# Fitting an antibody to a y4mF family regulator

A surface that mixes charged and oily side chains poses a chemical problem: a binder must cover the oily groups while compensating any charges it strips of water. The target here, a y4mF family transcriptional regulator from Bacillaceae, presents such a surface to an antibody Fv. All structures and binding outcomes below are computed, and none has been tested experimentally.

Target sequence: MNNDGRKHELVNQAIEDFGGLLQDYRRKYFLTLEDMASLVGCSASYIHRIEHGKRNPEIDFRIKVLTMGMNWSTERVYLFLEEVIYREQKRKAE

Starting antibody: VH: QVQLQQPGAELVKPGASVKMSCKASGYTFTDYWMTWVKQRPGQGLEWIGDINPGIGIINYNEKFKSKATLTVDTSSSTAYMQLRSLTSEDSAVYYCARIDISDSDKGSLRLYWGQGTSVTVSS VL: DIVLTQSPVSLAVSLGQRATISCRASESLNPPNILGVYWYQQKPGQAPKLLIYRVSTLQSGIPARFSGSGSRTDFTLTIHPVEADDVATYYCQQLANDVRTFGGGTKLEIK

Predicted structure:
């Protein structure tokens, strides 16, 4: 998979399965729930609930996690926001 | 218990390809990243790449993009690495490893390694 | 890619003394890389064994005579007191931007 395909898959996952994306990153980077919570500025319990589908965070909190917790570049955040806007516009047209 | 089974040895000829396996057991294969590491005799460790068996994302070391191909077969819980155009520089031990961190509040890091596959490239 | 340079390449230390192994990164590993470095022990014929993660956090089951320190580009693994069971090669490793790199290794022997 090339870099462009990987960026698109991660953006789609950030929308469709944010908890899974967060857990995959945390495990890959050897971060405990407490480590991620410290980076993001929330409780470890909240991270745990997001990862297990018990909480569905709003877009502003997702951006905080992606930038502060997962070190996403500005470019990738823009791609995420563009996709969010596109899906919302498509949903309204239906 | 978590286990990663690798074949012990592969003897191959220069210019050929080899595909080696890493069979996982004791956990849900698709939930964790698998990493591959190369170690030449008497040399250090080199990272080859990581693969997520659940979503199919692969991160390669640029040095190995033209040499290695990582795949998985989720039905058999097996990760594969294929090395092509083999030379003596490819003679090494190749490890697979599962990266894991506990979901507990305190967290704990666990790293599970296969025993390694020794690849020998000789004419 | 971030290059990790370990020193020394090898060292011999008397039982009970202090061993100090250095790992220098070609780029800073502090923000956004709060992870820093990881330290592994490898004995001949065995897979690597994680000792320390995130610079200074001791892995469960690893004796307290192992410790890690450092920041930015300079990191240290310290073994004190050195025991016979510590004869091994030690590697540092970092993970940044989905890229893992290892140091070249440091072989520890007993004098």
């Amino acid at each position: 998979m090339n870099n462009d395909g990987r960026k698109h898959e991660l953006v789609n996952q950030a929308i469709e399965d944010f908890g899974g994306l967060l857990q995959d990153y945390r495990r890959k980077y050897f971060l405990t729930l407490e480590d991620m919570a410290s980076l993001v500025g929330c409780s470890a319990s909240y991270i745990h609930r997001i990862e297990h589908g018990k909480r569905n965070p709003e877009i502003d909190f997702r951006i905080k996690v992606l930038t502060m917790g997962m070190n996403w570049s500005t470019e990738r955040v823009y791609l995420f926001l563009e996709e969010v806007i596109y899906r919302e516009q498509k949903r309204k047209a239906e | 218990q978590v286990q990663l089974q690798q074949p012990g040895a592969e003897l191959v000829k220069p210019g050929a390809s080899v595909k080696m396996s890493c069979k996982a057991s004791g956990y849900t294969f698709t939930d964790y990243w698998m990493t591959w590491v190369k170690q030449r005799p008497g040399q250090g460790l080199e990272w080859i790449g990581d693969i997520n068996p659940g979503i199919g994302i692969i991160n390669y070391n640029e040095k190995f993009k033209s040499k290695a191909t990582l795949t998985v077969d989720t039905s058999s819980s097996t990760a594969y690495m294929q090395l092509r155009s083999l030379t003596s520089e490819d003679s090494a031990v190749y490890y697979c490893a599962r990266i894991d961190i506990s979901d507990s509040d305190k967290g704990s890091l666990r790293l599970y390694w296969g025993q390694g596959t020794s690849v020998t490239v000789s004419s | 890619d971030i290059v990790l340079t370990q020193s020394p390449v090898s060292l011999a230390v008397s039982l009970g003394q202090r061993a100090t192994i250095s790992c220098r990164a070609s780029e800073s590993l502090n923000p956004p890389n709060i992870l820093g470095v990881y330290w592994y022990q490898q004995k001949p014929g065995q897979a690597p064994k994680l000792l320390i993660y995130r610079v200074s956090t001791l892995q469960s089951g690893i004796p307290a005579r192992f410790s890690g320190s450092g920041s930015r580009t300079d990191f240290t693994l310290t073994i004190h007191p050195v025991e016979a069971d510590d004869v091994a090669t030690y590697y540092c490793q970092q993970l940044a931007n989905d890229v893992r790199t290892f140091g070249g290794g440091t072989k520890l022997e007993i004098k």

Antibody residues are labeled heavy or light and numbered sequentially along each chain.

## Heavy Ile57→Asn and Ile101→Tyr

Would heavy Ile57→Asn with Ile101→Tyr hurt the antibody's grip? No, predicted binding holds steady. An amide enters CDR-H2 and an aromatic ring enters CDR-H3, but neither this variant nor the start docks reliably, so contacts offer no explanation. The start is kept.

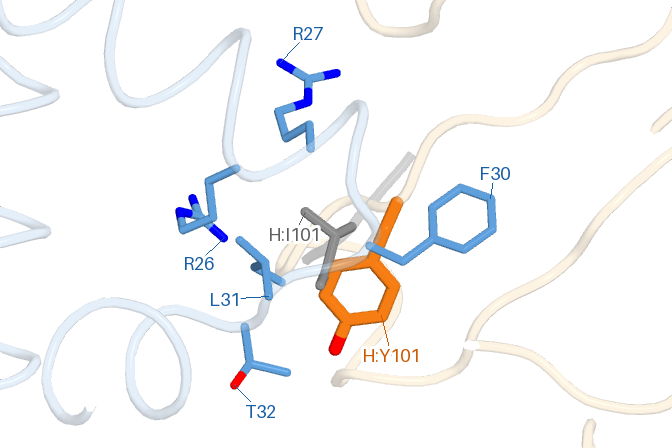
Heavy Ile101→Tyr, with the old side chain gray, the new one orange, and target residues including Arg27 and Phe30 blue. These views use one predicted model apiece and draw its polar contacts as dashes; the text follows the consensus of the predictions, so the two can differ.

## Heavy Gly56→Asn

Following heavy Gly56→Asn, how does the antibody compare with the start? It is predicted to bind comparably. Replacing this flexible CDR-H2 glycine leaves the binding mode unresolved, and the substitution is dropped.

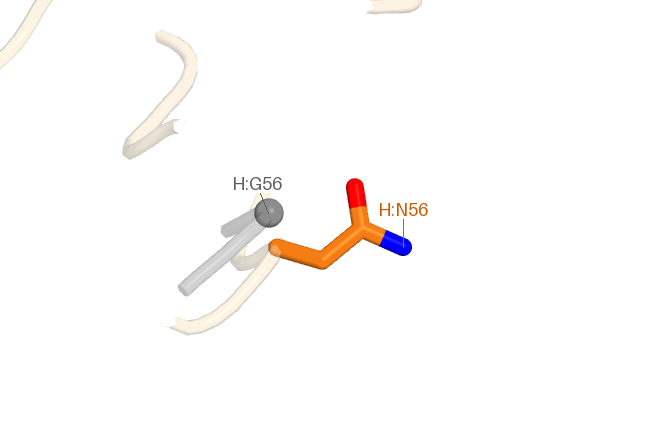
Heavy Gly56→Asn, with no target residue close enough to draw.

## Heavy Ile55→Tyr

Does the heavy Ile55→Tyr variant lose affinity? No, predicted affinity is about the same. Even with a ring in CDR-H2, the antibody's placement stays uncertain, so the start remains the best design so far.

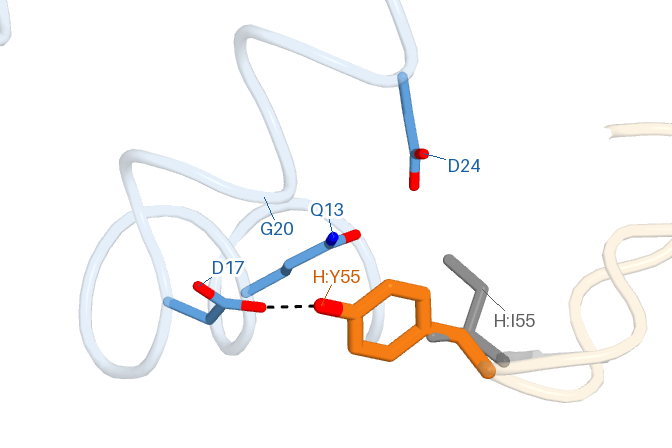
Heavy Ile55→Tyr with target Gln13, Asp17 and Asp24.

## Heavy Asp100→Gly

Would heavy Asp100→Gly count as affinity-maturing? Yes, the predicted gain is large, and it is carried forward. The antibody now docks convincingly, with this CDR-H3 glycine just brushing target Arg27 and Phe30. Such slight contact suggests the benefit comes from removing a carboxylate that is costly to bury, or from letting the loop bend.

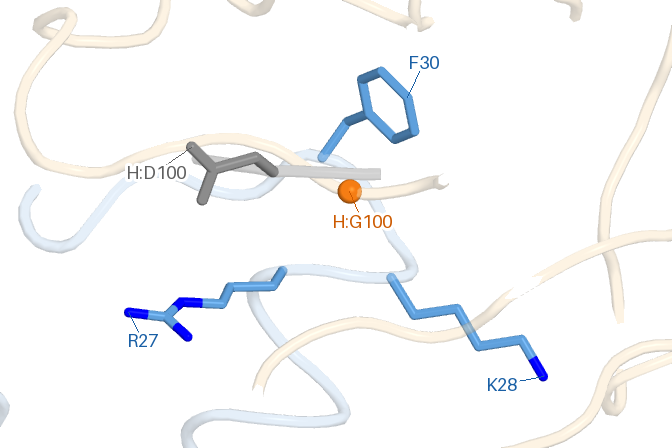
Heavy Asp100→Gly with target Arg27, Lys28 and Phe30.

## Light Pro31→Leu and Ile34→Arg

How would light Pro31→Leu with Ile34→Arg change the interaction? The pair is expected to weaken it and is dropped. In CDR-L1, the proline grazes target Asn71 and the isoleucine rests against target Leu39. Neither replacement keeps a stable contact, although neighbors gain some. Lost hydrophobic packing may matter, but this trial cannot separate the substitutions.

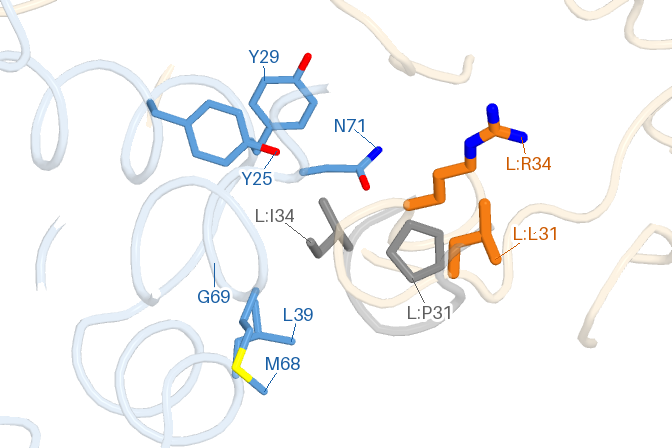
Light Pro31→Leu and Ile34→Arg with target Leu39 and Asn71.

## Light Asn97→Val

Would light Asn97→Val hurt the antibody's grip? Yes, predicted binding weakens sharply, so asparagine stays. This CDR-L3 residue only skims target Tyr29, yet with valine the docking becomes unreliable. That contact hardly explains the loss; perhaps asparagine supports a loop shape that branched valine disfavors.

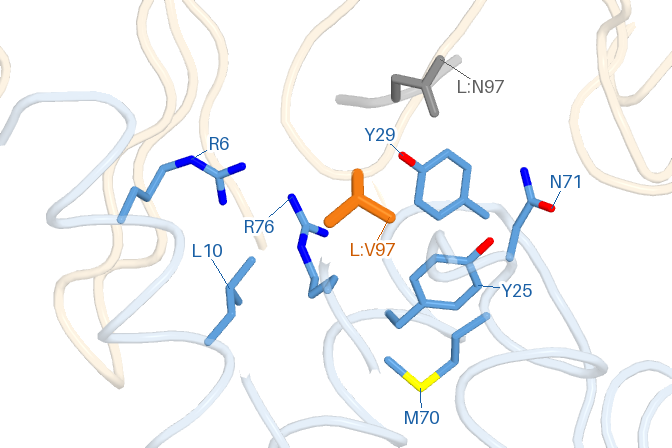
Light Asn97→Val with target Tyr25, Tyr29 and Arg76.

## Light Tyr38→Trp and Leu95→Asn

After light Tyr38→Trp and Leu95→Asn, how does binding compare with the best design so far? It is predicted to be worse, and neither is kept. In CDR-L1, tryptophan meets target Phe30 as tyrosine does. In CDR-L3, asparagine keeps leucine's contact with target Tyr29 and adds a backbone hydrogen bond, but leaves target Lys28. Heavy Asp31 and Tyr32 also release target Arg27, suggesting a wider shift.

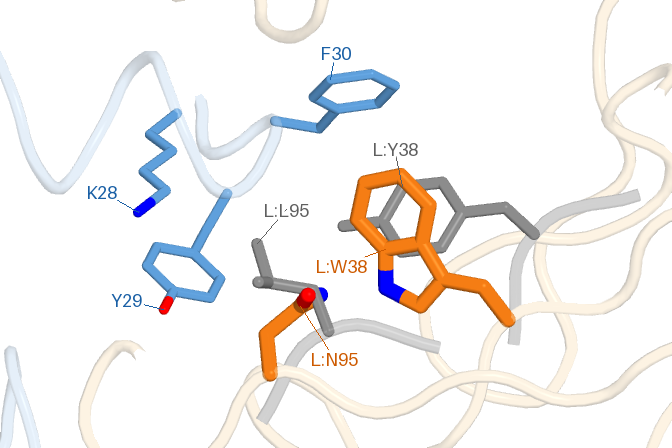
Light Tyr38→Trp and Leu95→Asn with target Lys28, Tyr29 and Phe30.

## Light Ile34→Asn

Does the light Ile34→Asn variant lose affinity? Yes, computed affinity falls, and isoleucine stays. Packing against target Leu39 disappears, probably because an amide is a poor partner for leucine. New contacts from light Leu35 and Tyr38 apparently fail to compensate.

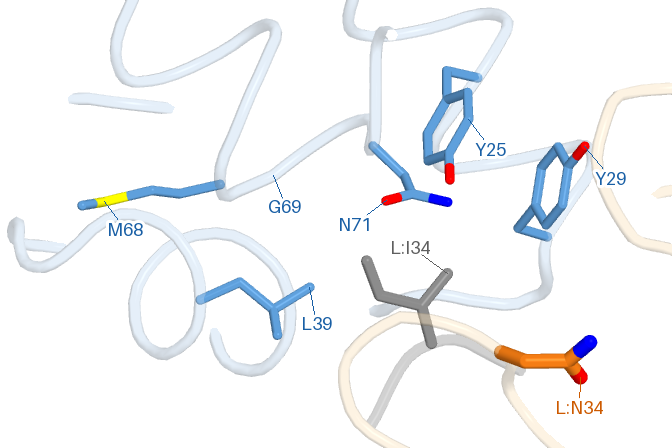
Light Ile34→Asn with target Leu39, Met68 and Asn71.

## Light Ile34→Ser

Would light Ile34→Ser mature affinity? No, it erodes predicted affinity and is discarded. Small, polar serine also loses target Leu39. Although heavy Trp33 and light Leu35 gain contacts, the result suggests this position needs nonpolar bulk.

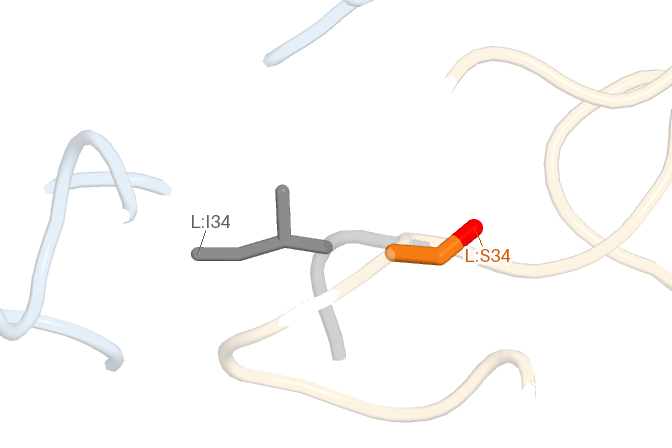
Light Ile34→Ser, with the old antibody laid onto the new pose and no target residue close enough to draw.

## Light Ile34→Tyr

How would light Ile34→Tyr change the interaction? Little change is predicted, so isoleucine remains. Tyrosine keeps target Leu39 and reaches target Leu31, while light Asp98 loses its hydrogen bond to target Tyr29. The ring seems to supply packing that asparagine and serine cannot.

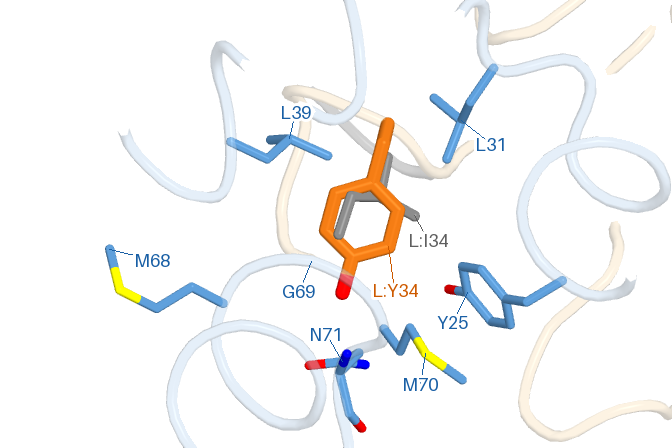
Light Ile34→Tyr with target Leu31 and Leu39.

## Light Gly36→Tyr

Would light Gly36→Tyr loosen the antibody's grip? No, it improves predicted binding and is carried forward. Glycine has no lasting contact here in CDR-L1, whereas tyrosine lies against target Tyr29, plausibly filling empty space. The heavy chain also gains contacts with target Asp24 and Lys28 while losing others with target Glu9, Gln13 and Arg27.

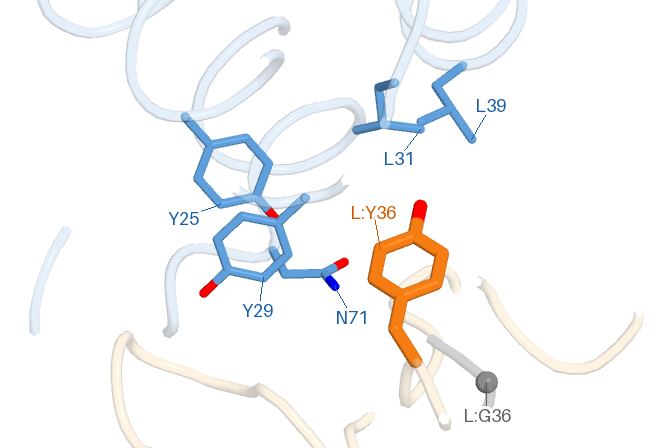
Light Gly36→Tyr with target Tyr29 and Leu31.

## Heavy Asn52→Leu

Following heavy Asn52→Leu, how does the antibody compare with the best design so far? It is predicted to bind worse, so asparagine stays. Its hydrogen bond from CDR-H2 to target Asp24 gives way to plain packing, probably leaving the carboxylate less satisfied. Heavy Ile101 also loses contacts with target Arg27 and Phe30.

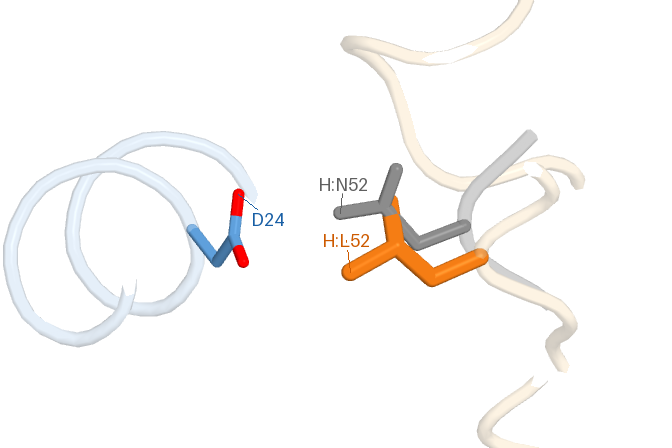
Heavy Asn52→Leu with target Asp24.

## Heavy Ile99→Pro and Leu109→Pro

Does the variant with heavy Ile99→Pro and Leu109→Pro lose affinity? No, it gains predicted affinity, and both are kept. Where isoleucine only grazes target Phe30, heavy Pro99 nestles against target Lys28 and Phe30. Heavy Pro109 preserves leucine's contact with that phenylalanine. The heavy-chain contact exchange seen with light Gly36→Tyr reverses. The prolines may stiffen CDR-H3 in a useful shape, though neither can be credited alone.

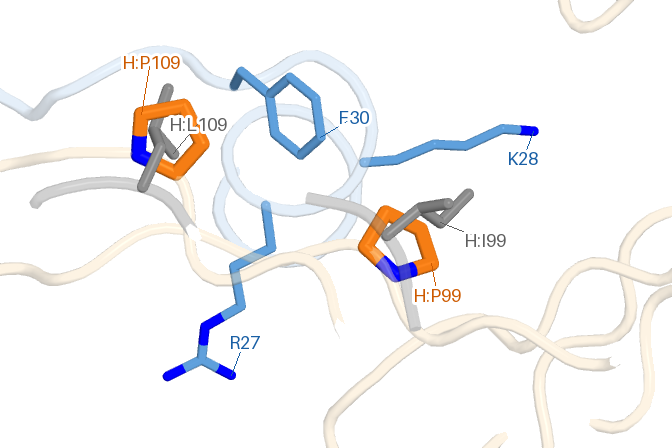
Heavy Ile99→Pro and Leu109→Pro with target Arg27, Lys28 and Phe30.

## Light Leu35→Pro

Would light Leu35→Pro be affinity-maturing? No, predicted affinity stays flat, and leucine remains. Neither residue holds the target from this CDR-L1 position. Light Asn33 switches hydrogen-bond partners and light Ile34 releases target Leu39, a loss perhaps offset by a new salt bridge between heavy Asp103 and target Arg27.

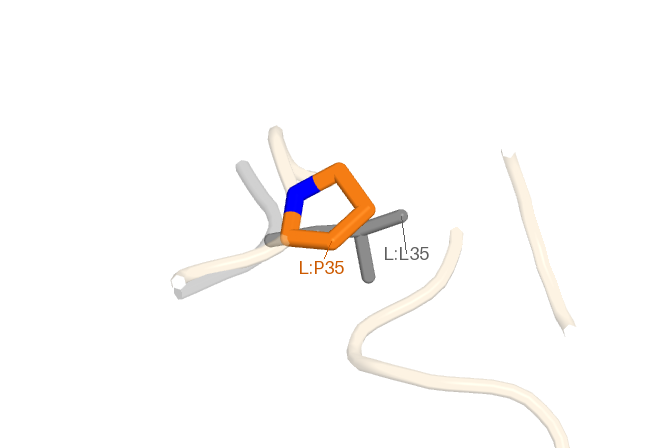
Light Leu35→Pro, with no target residue near enough to show.

## Light Tyr36→Leu

How would light Tyr36→Leu change the interaction? It is expected to weaken it, so tyrosine stays. Tyrosine now spans target Tyr29 and Leu31, while leucine reaches only the former. Among other rearrangements, light Asp98 loses its salt bridge to target Lys28. The broad ring appears to fit better than either leucine or glycine.

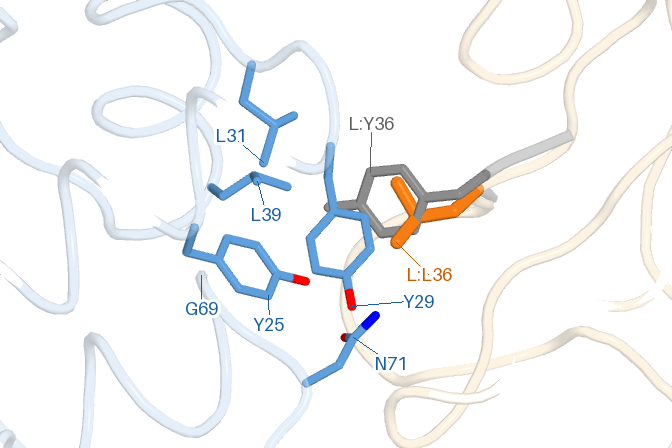
Light Tyr36→Leu with target Tyr29 and Leu31.

## What this target wants

The best design overall combines heavy Ile99→Pro, Asp100→Gly and Leu109→Pro with light Gly36→Tyr. Its interface is confidently modeled, and it is predicted to bind far better than the start.

Final antibody: VH: QVQLQQPGAELVKPGASVKMSCKASGYTFTDYWMTWVKQRPGQGLEWIGDINPGIGIINYNEKFKSKATLTVDTSSSTAYMQLRSLTSEDSAVYYCARPGISDSDKGSPRLYWGQGTSVTVSS VL: DIVLTQSPVSLAVSLGQRATISCRASESLNPPNILYVYWYQQKPGQAPKLLIYRVSTLQSGIPARFSGSGSRTDFTLTIHPVEADDVATYYCQQLANDVRTFGGGTKLEIK

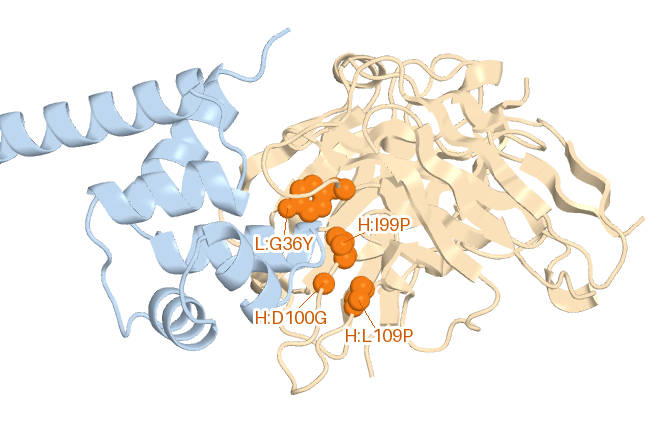
The final complex, with the target pale blue, the antibody pale orange and the substituted side chains as orange spheres.

The predictions favor enclosing the target stretch from Arg27 to Leu31. Heavy Pro99, Ile101, Pro109 and Leu111 join light Tyr38, Leu50 and Tyr53 in a hydrophobic cradle for target Phe30. Heavy position 100 favors glycine, whose backbone hydrogen-bonds to that of target Arg27. Light position 36 favors an aromatic ring across target Tyr29 and Leu31, and light position 34 a sizable hydrophobic group beside target Leu39.

Charged target residues favor polar partners: heavy Asn52 for target Asp24, and heavy Asp50 and light Asp98 for target Lys28.

The predictions argue against aspartate at heavy 100, small polar residues at light 34, and hydrophobic replacements for heavy Asn52 or light Asn97, even though the latter makes little direct contact.